The target is the bacterial endolytic peptidoglycan transglycosylase RlpA.

Target sequence: MRLILLTLLSLTLTACSTFGPGSSDEGLASYYGSRHHGKKTASGEPFNQYALTAAHRTLPFGSKVRVTNLRNNKSVVVRINDRGPHVRKRIIDLSFQAAKDLDMLHDGVAPVRLQPLN

Starting binder sequence: DGVQFELDSDGKGNEKAVKKFLKKAKKLGFSEKVLKKAKKEIEKVLKKLKKEPDIDFTFVELRREKGKIYFTEYNFDKNNKLIERKKVRLD

In silico complex, binder last:
């Protein structure tokens, strides 16, 4: 039994935790408009645009995710409480507050990396 | 301090998107020299979109960063996976 082989296998298994192997999920983010404030999310929680929350298509509700804006390297941790985005070219819809903390309000859209935190 | 837009591999709306982008960049004070270079980079992106079957769309931005001007392209597949990021200084 070779220790090197077990070490490589162990690293592979660790990398498949939430998003899969240690690489981040990278794509375009947008954020909710103010008209969504107070409406029920898919989790049943009312959307609060001032909370650090987001919509994702598949991540479990309650998941904590570090979102990094690849344009400026600012990051924020959001909690997944909704399903979507429904726009094909987006991977995450952020709350207003999360988008503000990422300095992306003016642009409306930003390239991001998603890193689950468990 | 920037402008951004998307170019699609199917070509739909690309001409209008480029015109709108260049108009916005002029309003933000990017020089004609920079805009000419940005247009050359856009033509390269459009050619890449025609030639690379794995690229579904490209997100493009022209942005001032700490006194310098950059053209950045982000190439995505049909599943929204980032395939490539390329950043070029124009000034």
């Amino acid at each position: 039994m070779r220790l090197i082989l077990l070490t490589l296998l162990s690293l592979t298994l660790t990398a498949c935790s939430t998003f899969g192997p240690g690489s981040s999920d990278e794509g375009l983010a947008s954020y909710y408009g103010s008209r969504h404030h107070g409406k029920k999310t898919a989790s049943g929680e009312p959307f609060n645009q001032y909370a650090l929350t987001a919509a994702h298509r598949t991540l479990p509700f309650g998941s904590k995710v570090r979102v990094t804006n690849l344009r400026n390297n600012k990051s924020v941790v959001v909690r997944i409480n909704d399903r979507g985005p429904h726009v094909r070219k987006r991977i995450i819809d952020l709350s207003f507050q999360a988008a503000k903390d990422l300095d992306m309000l003016h642009d409306g859209v930003a390239p991001v990396r998603l890193q689950p935190l468990n | 301090d920037g402008v951004q837009f998307e170019l699609d591999s199917d070509g739909k709306g690309n001409e209008k998107a480029v015109k709108k982008f260049l108009k916005k960049a002029k309003k933000l004070g990017f020089s004609e020299k920079v805009l000419k270079k940005a247009k050359k980079e856009i033509e390269k992106v459009l050619k890449k979109l025609k030639k690379e079957p794995d690229i579904d769309f490209t997100f493009v931005e022209l942005r001032r960063e700490k006194g310098k001007i950059y053209f950045t392209e982000y190439n995505f597949d049909k599943n929204n996976k980032l395939i490539e990021r390329k950043k070029v200084r124009l000034d």

Every structure and binding outcome here is a computed prediction, with no measured affinity behind it.

## Design 1

Q: Binder Gly13 has no steady target contact, Tyr74 rests on target Pro111, and loop residue Asn80 hydrogen-bonds to the target's Arg88 backbone while touching Lys89 and Ile91. Should I expect p.Gly13Leu, p.Tyr74Phe and p.Asn80Gly to leave binding intact?

A: No, predicted binding is much worse. Leu13 makes no steady contact and Phe74 still meets Pro111, but Gly80 only grazes the target. Losing its side-chain hydrogen bond may loosen the loop.

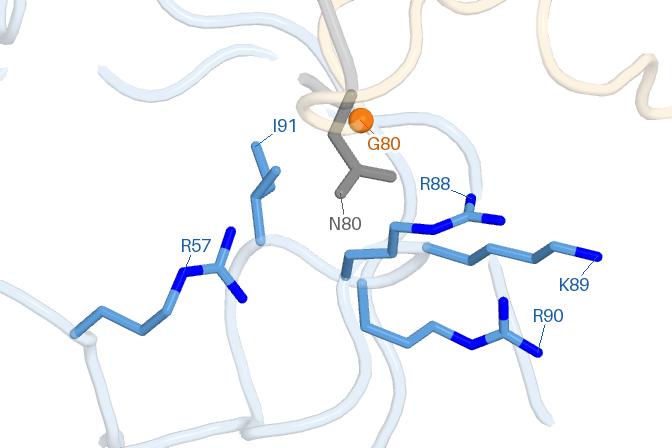
Position 80 for p.Asn80Gly near target Arg88, Lys89 and Ile91, with the old side chain gray, the new orange and target residues blue. These views use one predicted model apiece and draw its polar contacts as dashes; the text goes by what most predictions agree on, which may be fewer bonds.

## Design 2

Q: In the binder's first strand, Gln4 hydrogen-bonds to the backbone of target Asp107 and Val109; in its second, Phe57 lies against target Leu28 and Lys89. What is your verdict on p.Gln4Met with p.Phe57Ile?

A: A major hindrance, by prediction, with no reliable bound arrangement. Removing a hydrogen-bonding amide and a flat ring could each contribute.

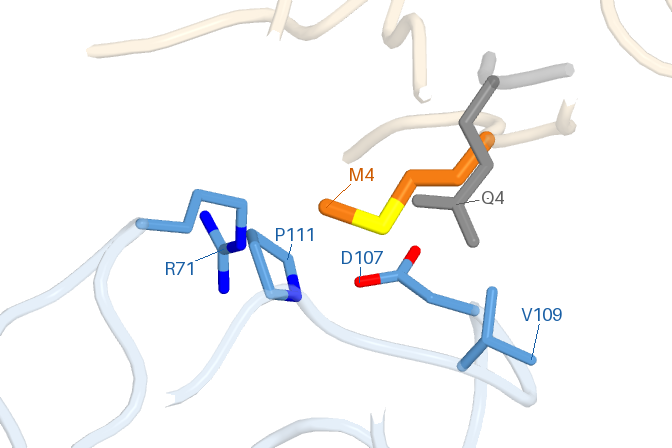
The p.Gln4Met change near target Asp107 and Val109.

## Design 3

Q: How would you evaluate p.Phe57Val with p.Asn80Gly, which replace the ring on target Leu28 and the amide bonded to target Arg88?

A: Predicted affinity decreases sharply, and the binder's placement is uncertain. Both changes remove side-chain atoms near target Lys89, perhaps leaving that area poorly filled.

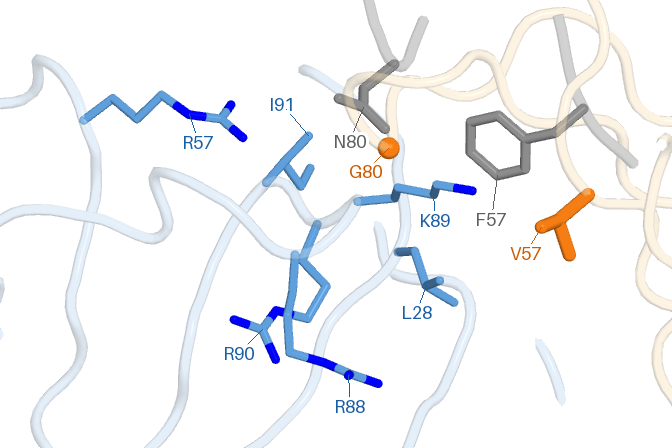
The p.Asn80Gly and p.Phe57Val changes near target Leu28, Arg88 and Lys89.

## Design 4

Q: Binder Arg63, in strand two, forms a salt bridge with target Asp107 and lies against the like-charged Arg71. What happens with p.Arg63Tyr, plus p.Gln4Leu and p.Phe57Trp at the contacts with target Val109 and Leu28?

A: Modelled binding gets weaker. Trp57 keeps the old ring's partners, but Leu4 touches Asp107 and Val109 without hydrogen bonds, and Tyr63 retains only Arg71. The lost polar contacts may outweigh new backbone bonds elsewhere.

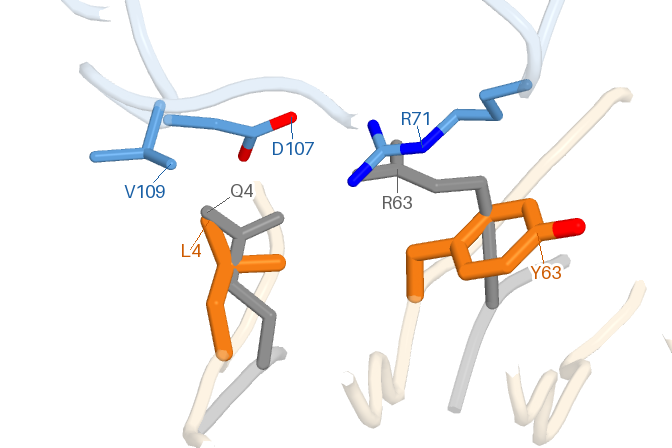
The p.Gln4Leu and p.Arg63Tyr changes near target Arg71, Asp107 and Val109.

## Design 5

Q: In the binder's loop, Lys78 brushes target Arg88, whose backbone bonds to Asn80. Would binding be better or worse after p.Lys78Asp and p.Asn80Ile?

A: Much worse, the prediction suggests, and no convincing complex emerges. Isoleucine cannot supply the side-chain hydrogen bond, though aspartate may share the blame.

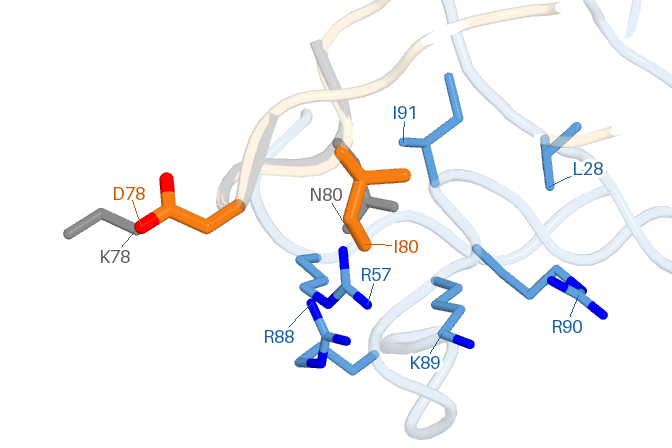
The p.Asn80Ile and p.Lys78Asp variant overlaid on the baseline pose, near target Arg88, Lys89 and Ile91.

## Design 6

Q: Binder Glu61 and Arg63 both touch target Arg71, and Tyr74, in strand three, meets target Pro111. Does the p.Glu61Trp, p.Arg63Trp and p.Tyr74Leu variant bind less well than the baseline?

A: Yes, far less well in the model, which cannot place it confidently. Two bulky tryptophans side by side on one strand may crowd this charged patch.

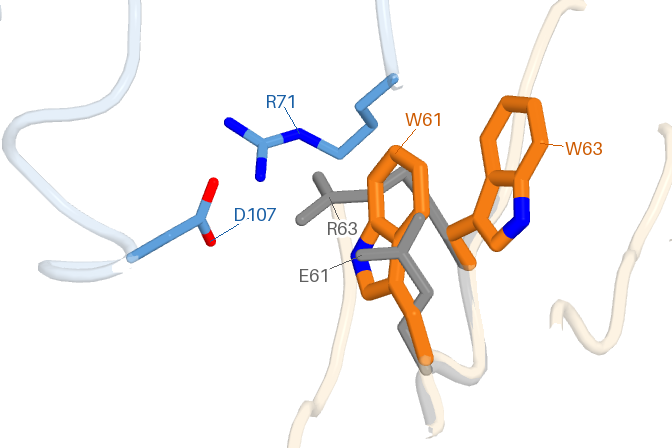
The p.Glu61Trp and p.Arg63Trp changes overlaid on the baseline pose, near target Arg71 and Asp107.

## Design 7

Q: Binder Gln4 bonds to target Asp107 and Val109, while Glu61 leans on target Arg71. Should I expect p.Gln4Asn with p.Glu61Pro to alter binding?

A: Yes, for the better, by prediction, and both changes enter the baseline. Asn4 keeps the Asp107 bond, and Pro61 has no steady contact. Binder Lys78, Asn79 and Leu82 gain backbone-mediated hydrogen bonds with target Arg88, Ser24 and Glu26, respectively, so the loop may sit better.

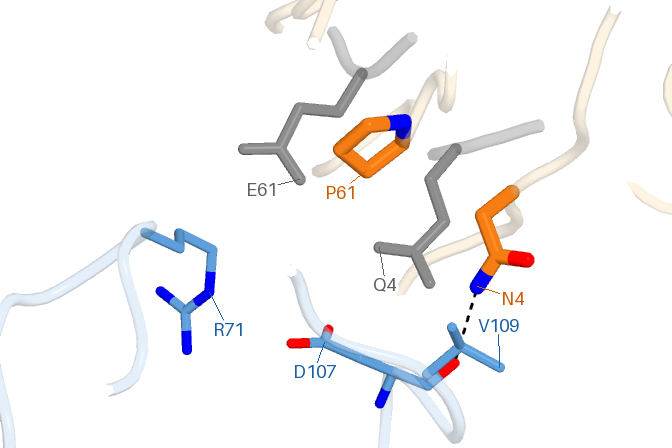
The p.Gln4Asn and p.Glu61Pro changes near target Arg71, Asp107 and Val109.

## Design 8

Q: Binder Phe57 and Phe59 share target Leu28, Phe59 also covers Val109 and Pro111, and Asn80 now bonds to target Ser24 and Arg88. Are p.Phe57His, p.Phe59Ile and p.Asn80Lys a help, a hindrance or neither?

A: A severe predicted hindrance, without a trustworthy complex. The hydrophobic patch probably loses cover, while lysine brings positive charge toward a basic target loop.

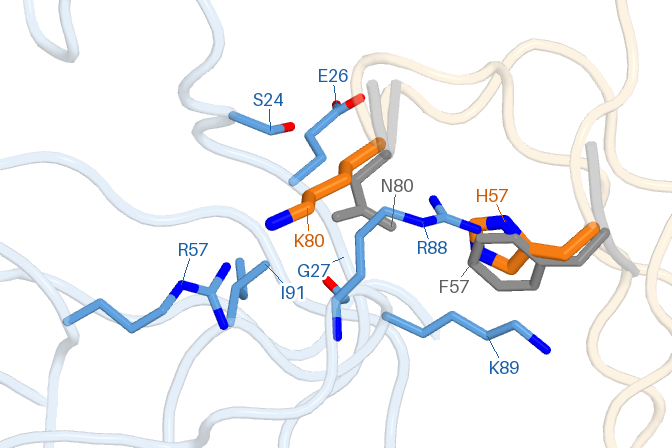
The p.Asn80Lys and p.Phe57His changes overlaid on the baseline pose, near target Ser24, Arg88 and Lys89.

## Design 9

Q: Binder Asn4 bonds to the target's Asp107 backbone, and the backbone of Leu82 bonds to target Glu26. How do p.Asn4Arg and p.Leu82Met affect affinity?

A: Computed affinity drops steeply. Both positions still bond to those partners, and Met82 also reaches target Leu70. However, binder Lys78 and Asn80 lose their bonds to target Arg88, suggesting that the longer side chains shift the loop.

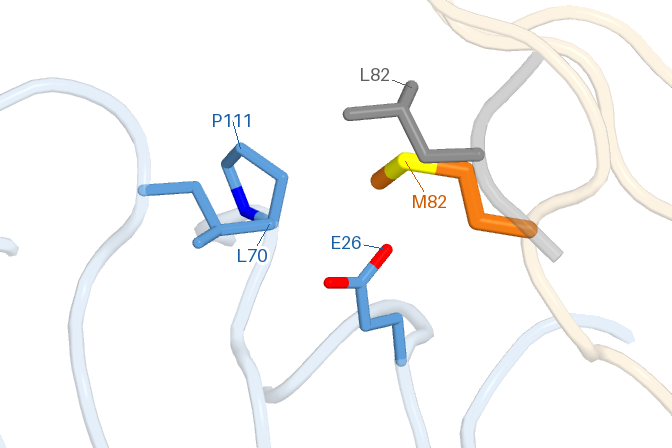
The p.Leu82Met change near target Glu26, Leu70 and Pro111.

## Design 10

Q: Binder Glu6, in strand one, touches target Leu28 and forms salt bridges with Lys89 and Arg90; Asn80 bonds to neighboring Arg88. What happens if we go with p.Glu6Asn and p.Asn80Gln?

A: Predicted binding gets far weaker, and the docking is unreliable. Neutral asparagine cannot form those salt bridges, and glutamine may be too long for position 80.

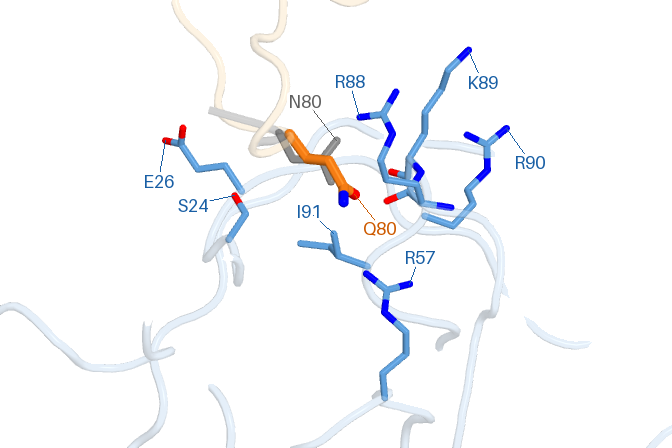
The p.Asn80Gln change overlaid on the baseline pose, near target Ser24, Arg88 and Lys89.

## Design 11

Q: Binder Phe59 covers target Leu28, Val109 and Pro111, while Pro61 has no steady partner. Would the binder do better or worse after p.Phe59Tyr and p.Pro61Asn?

A: Better, in the model, and both changes are carried forward. Tyr59 keeps the ring contacts and adds a hydrogen bond to the Val109 backbone; Asn61 only skims target Arg71. The hydroxyl plausibly helps, as might removing proline from a strand.

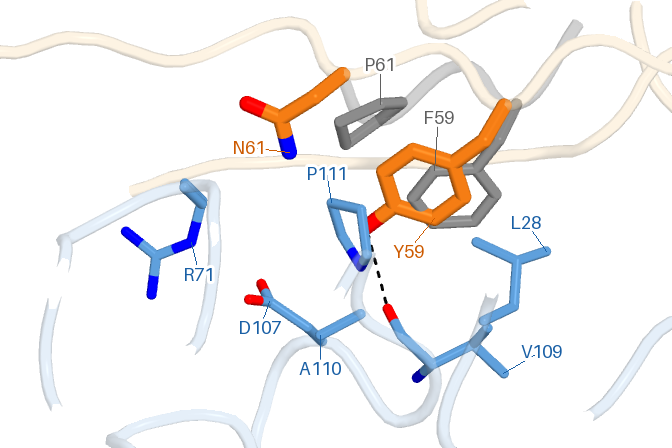
The p.Phe59Tyr and p.Pro61Asn changes near target Leu28, Arg71, Val109 and Pro111.

## Design 12

Q: Binder Glu6 pairs with target Lys89 and Arg90, and Leu82 now rests against target Glu26. Does p.Glu6Leu with p.Leu82Ile bind less well than the baseline?

A: Yes, predicted binding is far poorer. Ile82 still meets Glu26 and Leu6 still touches target Leu28, but both salt bridges vanish. Hydrophobic contact seems a poor substitute for charge here.

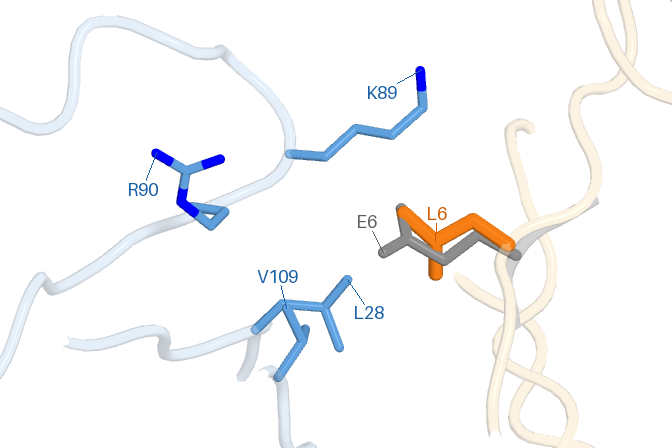
The p.Glu6Leu change near target Leu28, Lys89 and Arg90.

## Design 13

Q: The backbone of binder Lys78 bonds to target Arg88, and Lys81 grazes target Glu26. Should I expect p.Lys78Asn with p.Lys81Asp to leave binding intact?

A: No, expect a large loss. Asn78 has no steady contact, and Asp81 lies near Glu26. An acid beside an acid may unsettle the loop.

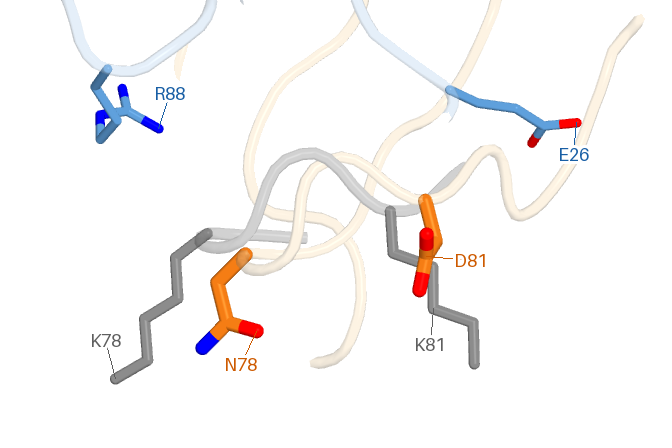
The p.Lys81Asp and p.Lys78Asn changes near target Glu26 and Arg88.

## Design 14

Q: Binder Tyr59 spans target Leu28, Val109 and Pro111, and Arg63 pairs with target Asp107. Could you give a verdict on p.Tyr59Thr with p.Arg63Glu?

A: A major hindrance, as computed, with no dependable bound structure. Threonine is probably too small for the patch, and glutamate could repel Asp107.

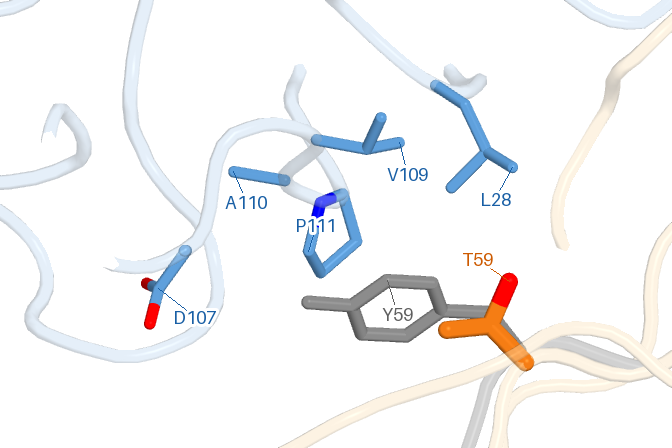
The p.Tyr59Thr change overlaid on the baseline pose, near target Leu28, Val109 and Pro111.

## Design 15

Q: Binder Arg63 contacts target Arg71 and Asp107, while Tyr74 sits on target Pro111. What effect do p.Arg63Met and p.Tyr74Gln have on affinity?

A: Predicted affinity falls heavily, and the binder docks differently. Met63 meets target Leu105 and His106, while Gln74 bonds to the backbone of target Asp107 and Val109. The original residues may help set the orientation.

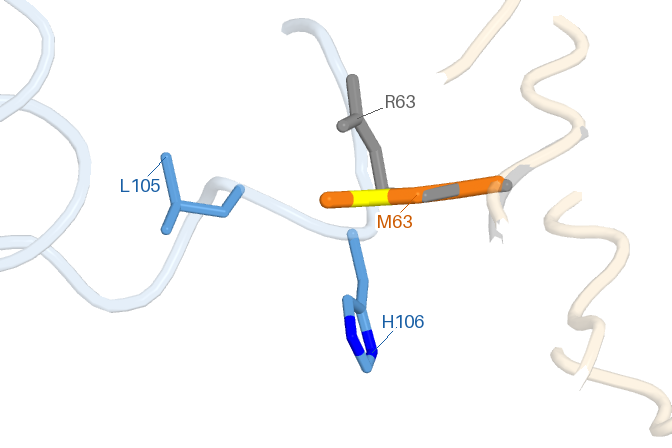
The p.Arg63Met change near target Leu105 and His106, with the baseline binder overlaid on the new pose.

## Design 16

Q: Binder Asn4 and Asn80 bond to the target backbone at Asp107 and Arg88, respectively. What happens with p.Asn4Tyr and p.Asn80Gly?

A: Modelled binding weakens greatly. Tyr4 keeps its bond and touches target Val109, but binder Tyr59 loses its bond to Val109, perhaps through crowding. Gly80 again makes only glancing contacts.

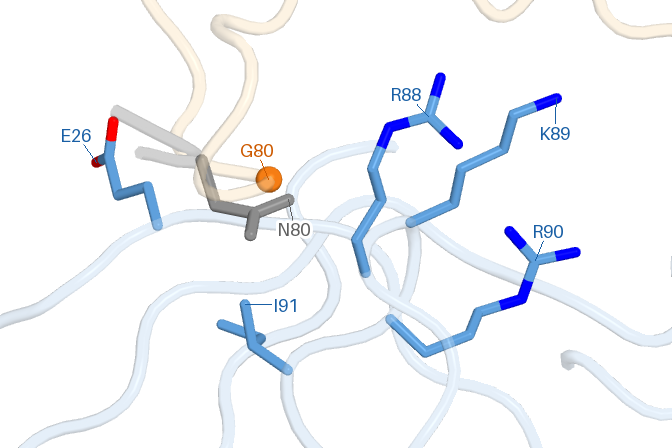
The p.Asn80Gly change near target Arg88, Lys89 and Ile91.

## Design 17

Q: Binder Phe57 lies against target Leu28 and Lys89, and Asn61 skims target Arg71. Would binding be better or worse after p.Phe57Tyr and p.Asn61Tyr?

A: Neither; it is predicted to be similar, so the baseline stays. Tyr57 preserves the ring contacts. Tyr61 touches Arg71 and bonds to target Asp107, while binder Arg63 loses its salt bridge there, possibly an even trade.

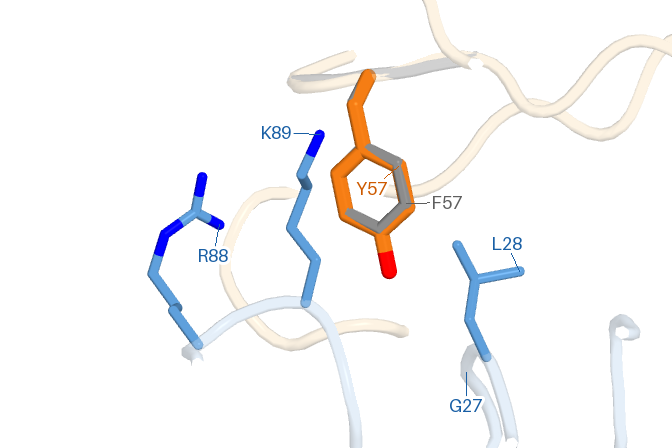
The p.Phe57Tyr change near target Leu28 and Lys89, with the baseline binder overlaid on the new pose.

## Design 18

Q: Binder strand residues Thr58 and Thr72 lack steady target contacts; Asn80 bonds to target Arg88 and touches Lys89 and Ile91. Does the p.Thr58Ser, p.Thr72Ser and p.Asn80Ser variant bind less well than the baseline?

A: No, it is predicted to bind better, and all three changes are kept. Ser80 retains the Arg88 bond and Lys89 contact, and binder Leu82 gains a backbone-to-backbone bond with target Glu26. A compact polar residue may suit this loop, although Ser58 and Ser72, still without steady contacts, could act indirectly.

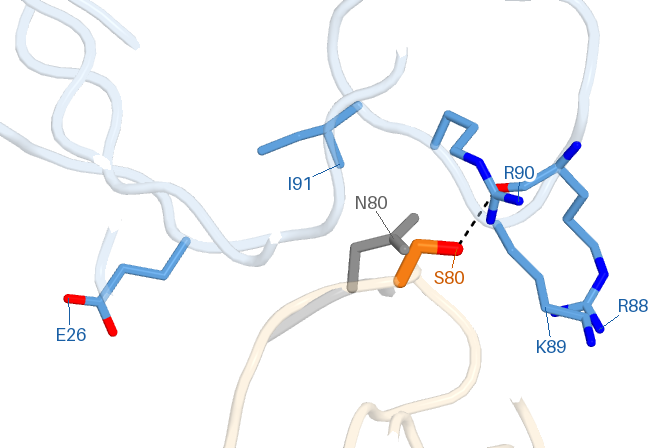
The p.Asn80Ser change near target Glu26, Arg88 and Lys89.

## Design 19

Q: Binder Glu6 pairs with target Lys89 and Arg90, and Lys81 now forms a salt bridge with target Asp25. Should I expect p.Glu6Ala with p.Lys81Glu to alter binding?

A: Yes, predicted binding is much worse. Ala6 merely touches Lys89, Glu81 sits near the like-charged target Glu26, and binder Ser80 loses its Arg88 bond. Poorer charge matching is the likely cause.

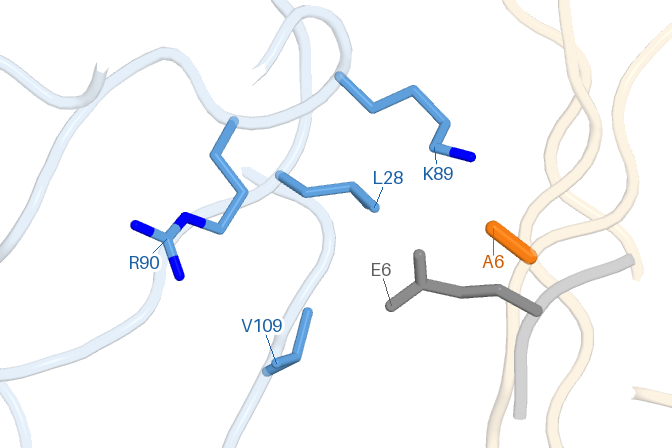
The p.Glu6Ala change near target Leu28, Lys89 and Arg90.

## What the predictions favor

Design 18 is the best overall, with a confidently modelled interface and far better predicted binding than the start. It carries p.Gln4Asn, p.Thr58Ser, p.Phe59Tyr, p.Glu61Asn, p.Thr72Ser and p.Asn80Ser.

Final binder sequence: DGVNFELDSDGKGNEKAVKKFLKKAKKLGFSEKVLKKAKKEIEKVLKKLKKEPDIDFSYVNLRREKGKIYFSEYNFDKNSKLIERKKVRLD

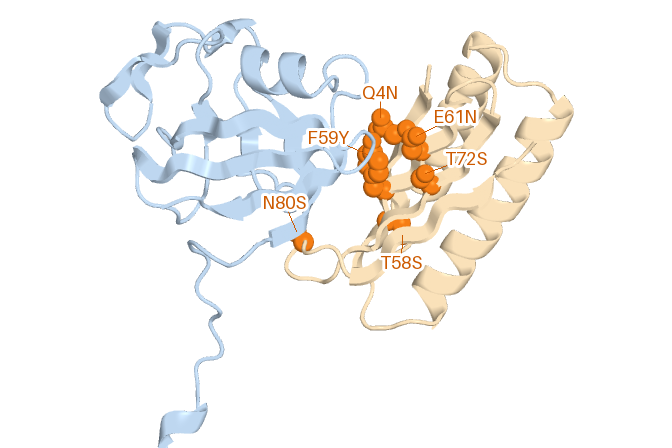
The final complex, with the target pale blue, the binder pale orange and side chains that differ from the start as orange spheres.

Because changes always came in groups, individual preferences are inferences. The predictions favor aromatic rings at binder positions 57, 59, 74 and 76 over the target's Leu28, Val109 and Pro111 patch, with Tyr59 also bonding to the backbone.

Around that patch, they favor matched charges: binder Glu6, Asp8 and Asp56 facing the target's basic Arg88–Arg90 loop, Lys81 facing target Asp25, and Arg63 facing target Asp107. Short polar side chains suit the target's backbone, with binder Asn4 reaching Asp107 and Ser80 reaching Arg88, while binder Leu82 holds target Glu26 through its own backbone. Position 61 is more tolerant.

On these predictions, avoid trading the rings for smaller side chains, neutralizing Glu6, putting an acid at 81, adding bulk at 4, or placing glycine or a larger residue at 80.